Let's begin on the surface that the binder covered. It belonged to SigD, an ECF RNA polymerase sigma factor from Planctomycetota, and it was mostly helical, with a stretch of nonpolar side chains and a patch rich in arginines. Our 64-residue minibinder laid two helices across it, joined by a long acidic loop. Every structure and outcome here was computed, by comparing predicted interfaces, and none was measured.

The target sequence: MNDDPELLRRLADGDDQALEALLIQHMPALHGFVRLRAGRQVRSREETIDLVQSVCREILVHRERFEHPTENGFKRWLYATALRKIGHRAEHWRAAKRDAARDLPDPDDKALLGAYASVCTPSRAAVAREEVARIEAAFDQLPDHYREVLVLRRIAGLDYADIAAELGKTEVNVRTILSRAMARLAEVLGEG

The starting binder: SDEDLEPLEYFYFLIFNIFPIDDEDDEGLSEEDKKNAKRRKKEFKKIKKELMKKFIKLLINYLQ

Modelled complex:
């Protein structure tokens, strides 16, 4: 859904409640963006929630940067922030790979939340999660730059010009990468 | 209750955001990439139809 023009106006006036409302509206897309872009290694429930919260915290802390917010400007800022934090996490998880092999956090609060969902949502939730996991696994098979363009276009909803500027590419290059990324995704989902 | 809806809502979100067949234009693509895009759009329509069929089945079962 497009951002509410009244919220964008209030954000330009420094209204913190408007900023929070915009973040809430984008939460489903940001959640999907994080999971599809960052890949398997950040898909534990804890890591996904932590990364989404980290993006939102950074937006709230730097809210003064919205002197002239537009819908495209807010989305570009939000998802550029998300890309940067995903990049930092990828560098971090490579360095911490041995430590993460301990498998310690699964039975704590995250396991409790997951267990509650499993108890309250029997076979229907499990089937839906299986279909989601299949789609997410297909994204994991894409080259990194294909996946990046695909989620910026289809999940974040940025237009080609904004994606091109963000990635330092031409719009034709973005269109080409997107076309090939979607073809590869169709190929992977068709095999599976 | 609401936990059943969250996985279904995410599934729906992915289907409708990843697989729209009519949203992307082919401006500036090579002739080879245009031919591949035509084939890919046909395949995406098939995949979306199959995923929507699964989603509707799950939604009906959720509603009893």

Each trial edited the best binder so far, which I'll call the baseline, and was judged against it.

## Trial 1: L8A, F13Y and E24D

Taken together, L8A, F13Y and E24D were predicted to bind far less tightly than the baseline. In the first helix, binder L8 had rested on target A128, and binder F13 on target P28, A29 and I155. In the loop, binder E24 had formed salt bridges with target R153 and R154 and a hydrogen bond with Y160. Aspartate keeps the charge but is one carbon shorter, so it may have fallen short of those partners. But the variant could not be placed reliably on the target, and we can't blame any single edit.

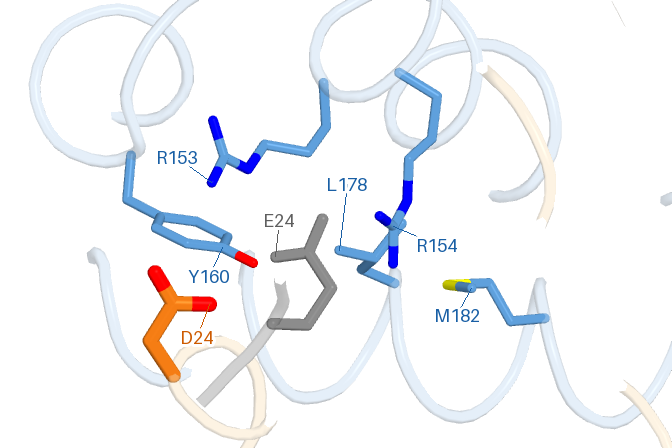
E24D near target R153, R154 and Y160, with the old side chain gray, the new one orange and target residues blue. In every panel, a dashed line is a polar contact in that particular model; the discussion ignores those that don't recur across predictions.

## Trial 2: L51W

According to the structural model, L51W decreased binding. Binder L51, in the second helix, had only grazed target E131, R134 and I135, whereas tryptophan pressed against I135 and L189. Meanwhile, binder F11 came off target V132, and binder E24 lost its packing against target R153 and R154. The bulky ring may have won its contacts by shifting the rest of the binder.

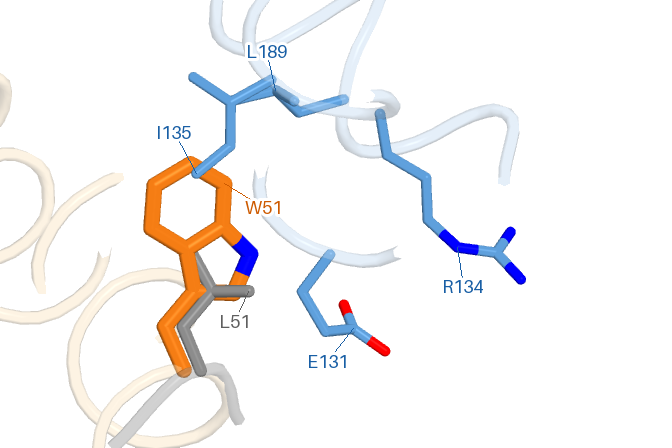
L51W beside target E131, R134, I135 and L189.

## Trial 3: I18F, E24Q and E27Q

With I18F, E24Q and E27Q, modelled binding seemed much weaker than the baseline's. All three sat in the loop. Binder I18 had touched target F139 and hydrogen-bonded through its backbone to R154, while binder E24 and E27 had paired with target arginines. Glutamine cannot make a salt bridge, and phenylalanine needs more room than isoleucine. Either could have mattered, but no dependable arrangement of the complex emerged to tell us.

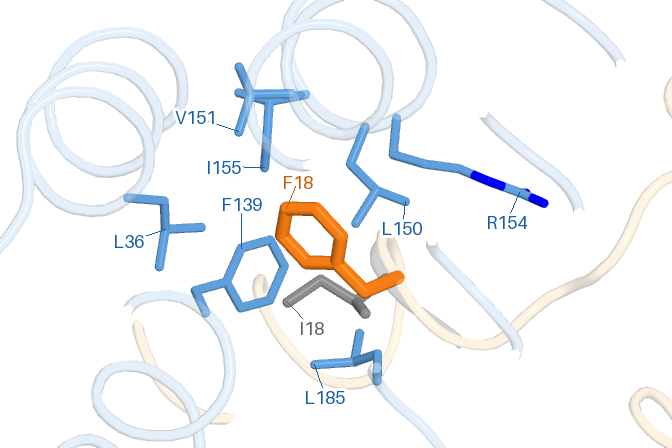
I18F among target residues including F139, R154 and I155.

## Trial 4: N17I

Once the binder underwent N17I, its complex was expected to form far less readily. This position, at the end of the first helix, hydrogen-bonded to target R154 through its backbone, and isoleucine kept that bond. Elsewhere, binder I18 gained target I155 and binder D23 paired with target R154, while binder Y10 and F11 lost target H31 and V132, respectively. That mixed exchange did not explain so large a drop.

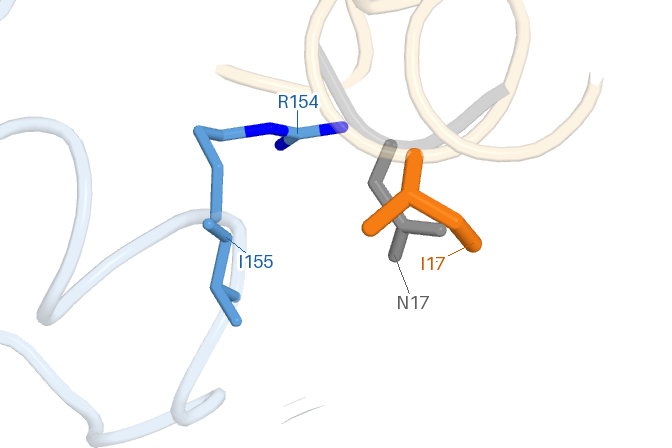
N17I next to target R154 and I155.

## Trial 5: L29K

Taken alone, the L29K variant was predicted to bind far less tightly than the baseline. Binder L29, in the loop, had nestled against target R175, T176 and S179. Lysine found no lasting partner, and binder E24 also lost its salt bridge to target R153. A plausible reading is that leucine supplied useful nonpolar packing, and that a positive charge was especially unwelcome beside an arginine.

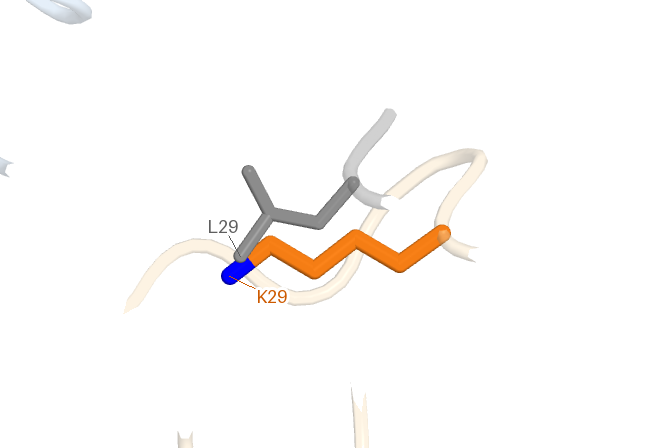
L29K, with the old binder laid onto the new pose and no target residue near enough to draw.

## Trial 6: F13G

In the structural model, F13G increased binding, and this variant replaced the starting design as the baseline. The ring of binder F13 had covered target P28, A29 and I155, while glycine held on to nothing. Binder D23 gained a salt bridge to target R154, and binder P7 and F44 lost target R129 and L185, respectively. You might credit the new bridge, but it had also appeared with N17I, so the contacts left this gain unexplained.

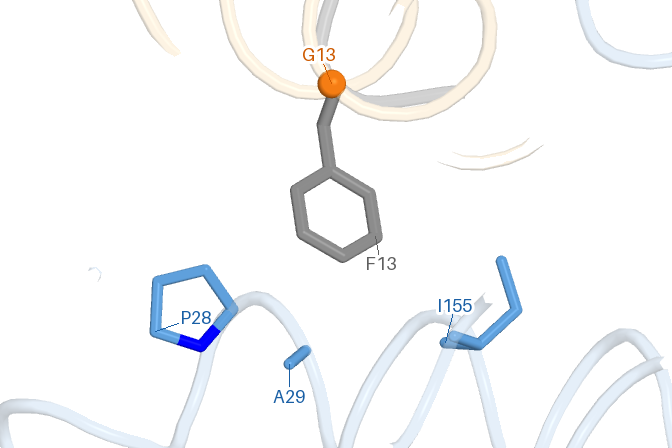
F13G facing target P28, A29 and I155.

## Trial 7: E27I

The E27I variant seemed, as modelled, to bind less strongly than the baseline. Isoleucine still lay against target R175 but could not keep the glutamate's salt bridge. The loop's other pairings shifted too: binder D22 picked up target R153, and binder D23 let go of target R154. In this background, the lost charge pair or the rearrangement may have been the cost.

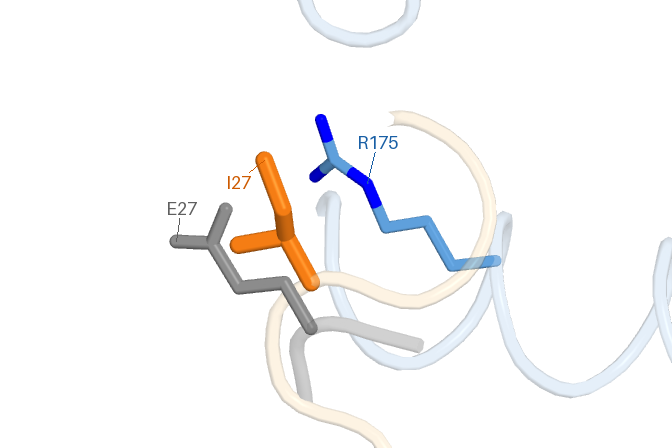
E27I alongside target R175.

## Trial 8: R40A, F44D and I47K

With R40A, F44D and I47K, the complex was expected to form far less readily. These binder positions lined one face of the second helix, where they had covered target M182, A183, A186 and L189. Trimming one side chain and charging two others probably suited that nonpolar strip badly. The prediction settled on no trustworthy placement, however, and the three effects could not be separated.

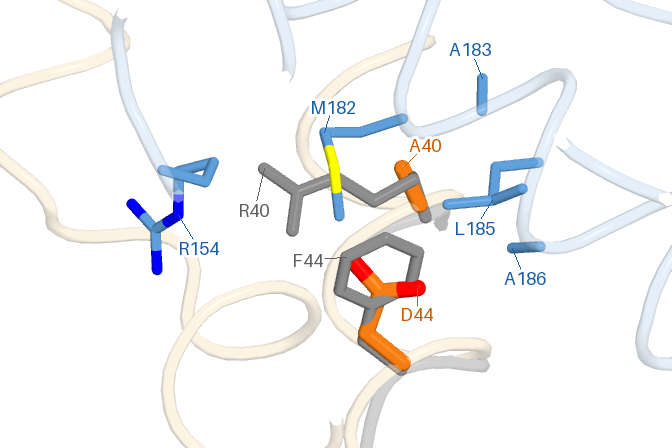
R40A and F44D near target M182, A183 and A186.

## Trial 9: P7I

On its own, P7I was predicted to tighten binding, and it joined F13G in the baseline. In the preceding baseline, binder P7 had touched target S123 and A125, both in a loop. Isoleucine instead reached A128, R129 and V132 on the adjoining target helix, and binder D4 gained a salt bridge to target R129. Isoleucine offers more nonpolar surface and restores the backbone NH that proline lacks; either could have helped seat the first helix.

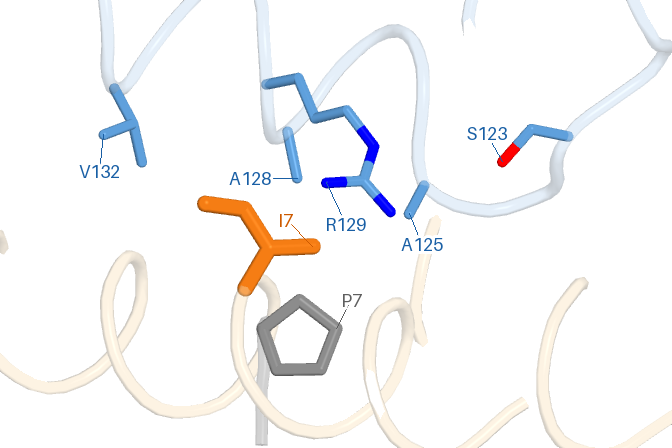
P7I with target S123, A125, A128, R129 and V132.

## Trial 10: D25E

According to the model, D25E decreased binding sharply. Both acids formed a salt bridge from the binder's loop to target R175. Elsewhere, binder F44 gained target L185, and binder E24 lost its packing against target R153. Perhaps the extra carbon strained a closely fitted loop, although the contacts hardly accounted for the size of the loss.

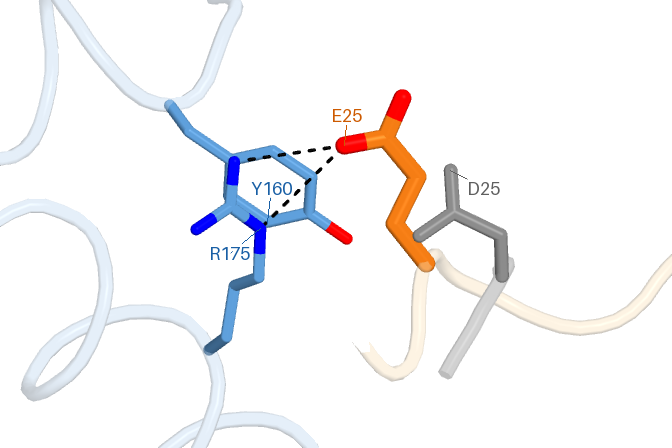
D25E near target Y160 and R175.

## Trial 11: L29Y, D33I and Q64E

The variant with L29Y, D33I and Q64E appeared in the prediction to bind much less strongly than the baseline. Binder Y29 stayed on target R175 and hydrogen-bonded to its backbone, but left S179. Binder I33, in the second helix, touched target T176 in place of the aspartate's salt bridge to R180. Binder position 64 had no stable partner before or after. Losing that bridge, along with the one from binder E24 to target R153, may have contributed, though no edit was isolated.

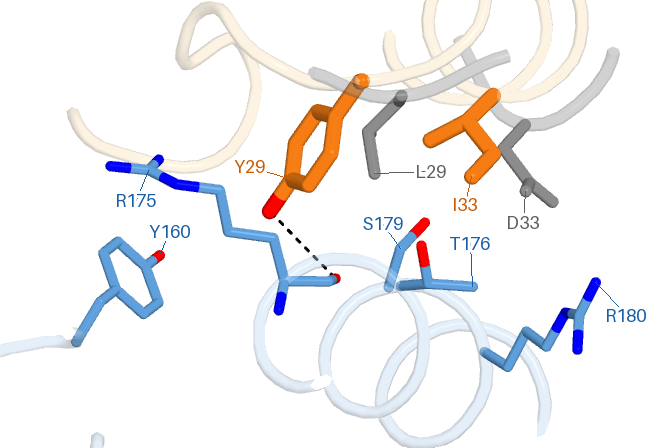
L29Y and D33I near target R175, T176, S179 and R180.

## Trial 12: L58S

After L58S, the complex was expected to form about as readily as before, so the edit was not kept. Binder L58, late in the second helix, had leaned on target V127 and A128. Serine gave up V127 but stayed against A128 and hydrogen-bonded to its backbone. Binder D4, L8 and F11 also gained contacts, so these additions may have offset the lost nonpolar surface.

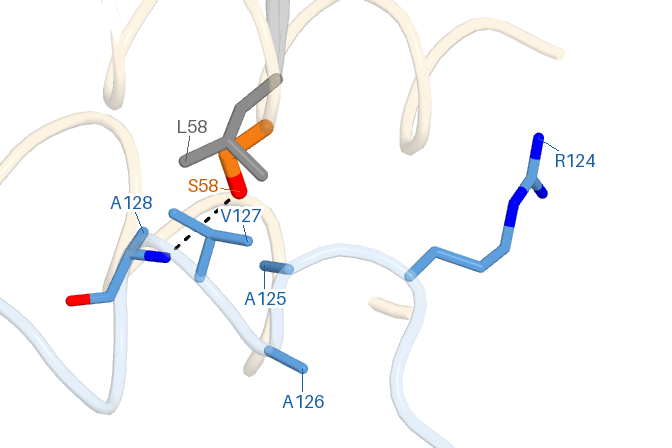
L58S beside target residues R124 through A128.

## Trial 13: G13F, E27I and L58S

Taken together, G13F, E27I and L58S were predicted to tighten binding, and all three entered the baseline. Binder F13 returned to target P28, A29 and I155. Binder I27 lay against target R175 without a salt bridge, and binder S58 again bonded to the backbone of target A128. Binder I18 also gained target I155.

Now recall the single edits: removing F13 had helped, E27I had hurt, and L58S had been neutral. Their effects apparently depended on one another, or on P7I, which had arrived since the first two were tried. No one edit could claim the gain.

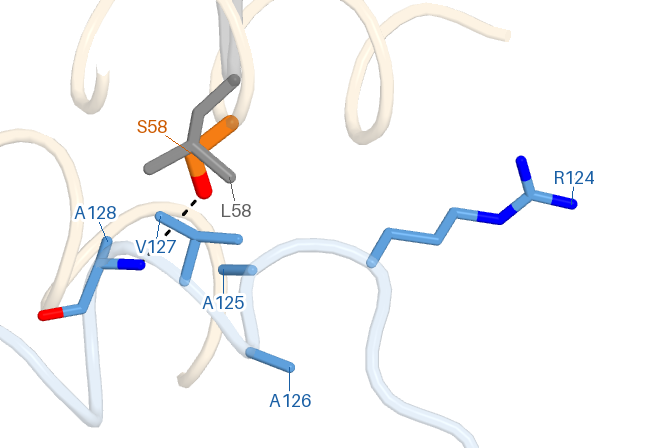
L58S, one of this trial's edits, with target residues R124 through A128.

## Trial 14: L29Q

The structural model indicated that L29Q decreased binding. Binder L29 had rested on target R175, T176 and S179, and glutamine kept none of them. The backbone bond from binder N17 to target R154 also disappeared. Since glutamine is neutral, charge repulsion alone was unlikely to explain this position's sensitivity; leucine's nonpolar shape seemed to matter too.

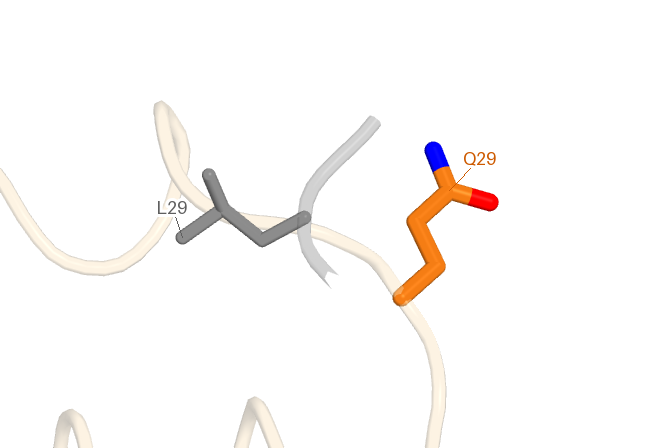
L29Q, with the old binder superimposed on the new pose and no target residue within drawing distance.

## Trial 15: N36R

The N36R variant seemed, by computation, to bind about as strongly as the baseline, and it was not carried forward. Binder N36, in the second helix, had made no consistent contact. Arginine reached target A183 but brought its positive charge close to R180. In the loop, binder D25 gained a hydrogen bond to target Y160, while binder D23 and E24 lost their bridges to target R154. Gains and losses may have cancelled.

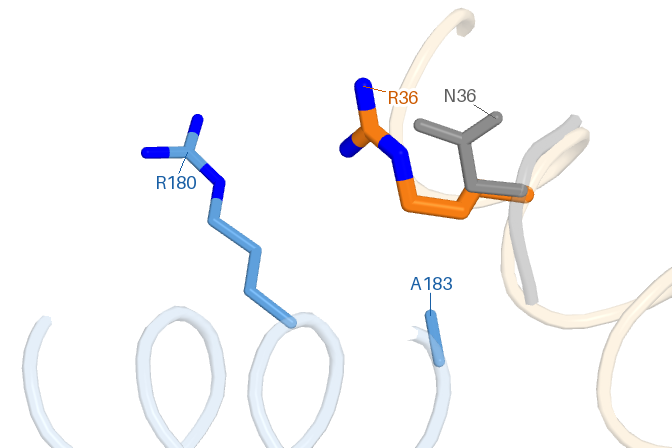
N36R near target R180 and A183.

## Trial 16: G28A, D33Y and N61T

With G28A, D33Y and N61T, the complex was expected to form far less readily. Binder G28 had brushed target V172, and alanine made no persistent contact. Binder Y33 lay on target S179, giving up the salt bridge to R180. Binder T61 scarcely reached target R124, whose backbone the asparagine had hydrogen-bonded. Either lost polar link could have hurt, as could a stiffer loop without its glycine.

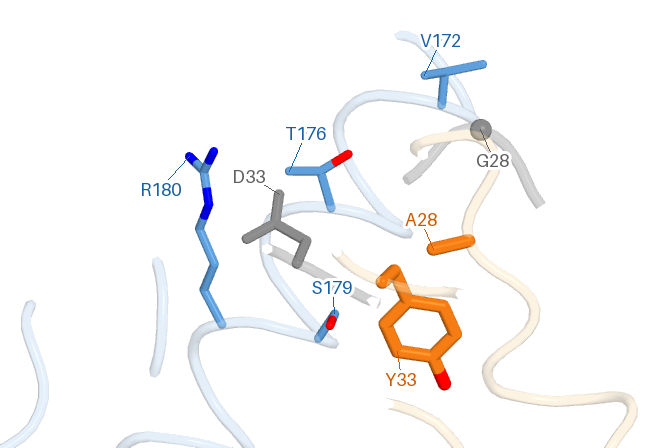
D33Y and G28A with target V172, T176, S179 and R180.

## The overall best design

The best design came from trial 13: SDEDLEILEYFYFLIFNIFPIDDEDDIGLSEEDKKNAKRRKKEFKKIKKELMKKFIKSLINYLQ

It differed from the start by P7I, E27I and L58S, and its predicted binding was far better, with a confidently modelled interface.

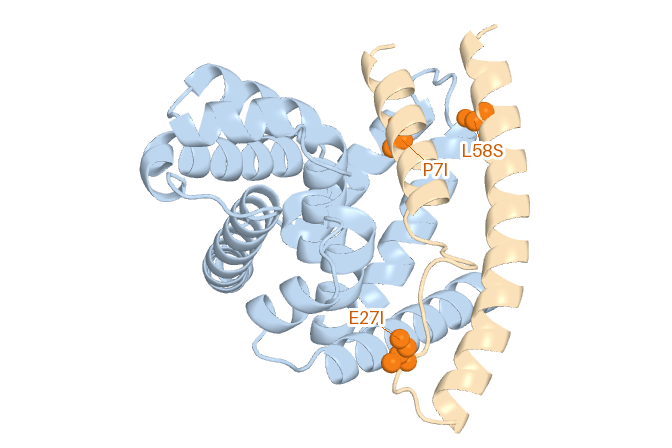
The whole final complex, with the target pale blue, the binder pale orange and the side chains that differ from the start as orange spheres.

So what did this target want? On the binder's first helix, the predictions favored isoleucine over proline at position 7, against target A128, R129 and V132. Binder Y10, F11 and L14 continued that nonpolar face, though they were never edited. On the second helix, binder R40, F44 and I47 covered the target's strip from M182 to L189, and the evidence, from one combined trial, favored keeping their bulk and leaving the latter two uncharged.

At the arginine patch, the predictions favored acids of the right length: binder D25 for target R175 and, less certainly because they were never edited alone, binder E24 for target R153 and R154 and binder D33 for target R180. Beside them, binder position 29 did best as leucine. Binder position 58 accepted leucine or serine, while the preferences at 13 and 27 appeared to depend on the surrounding sequence.

The things to avoid, on these predictions, were lysine or glutamine at binder position 29, isoleucine in place of N17, tryptophan at 51, and even one extra carbon on the acid at 25.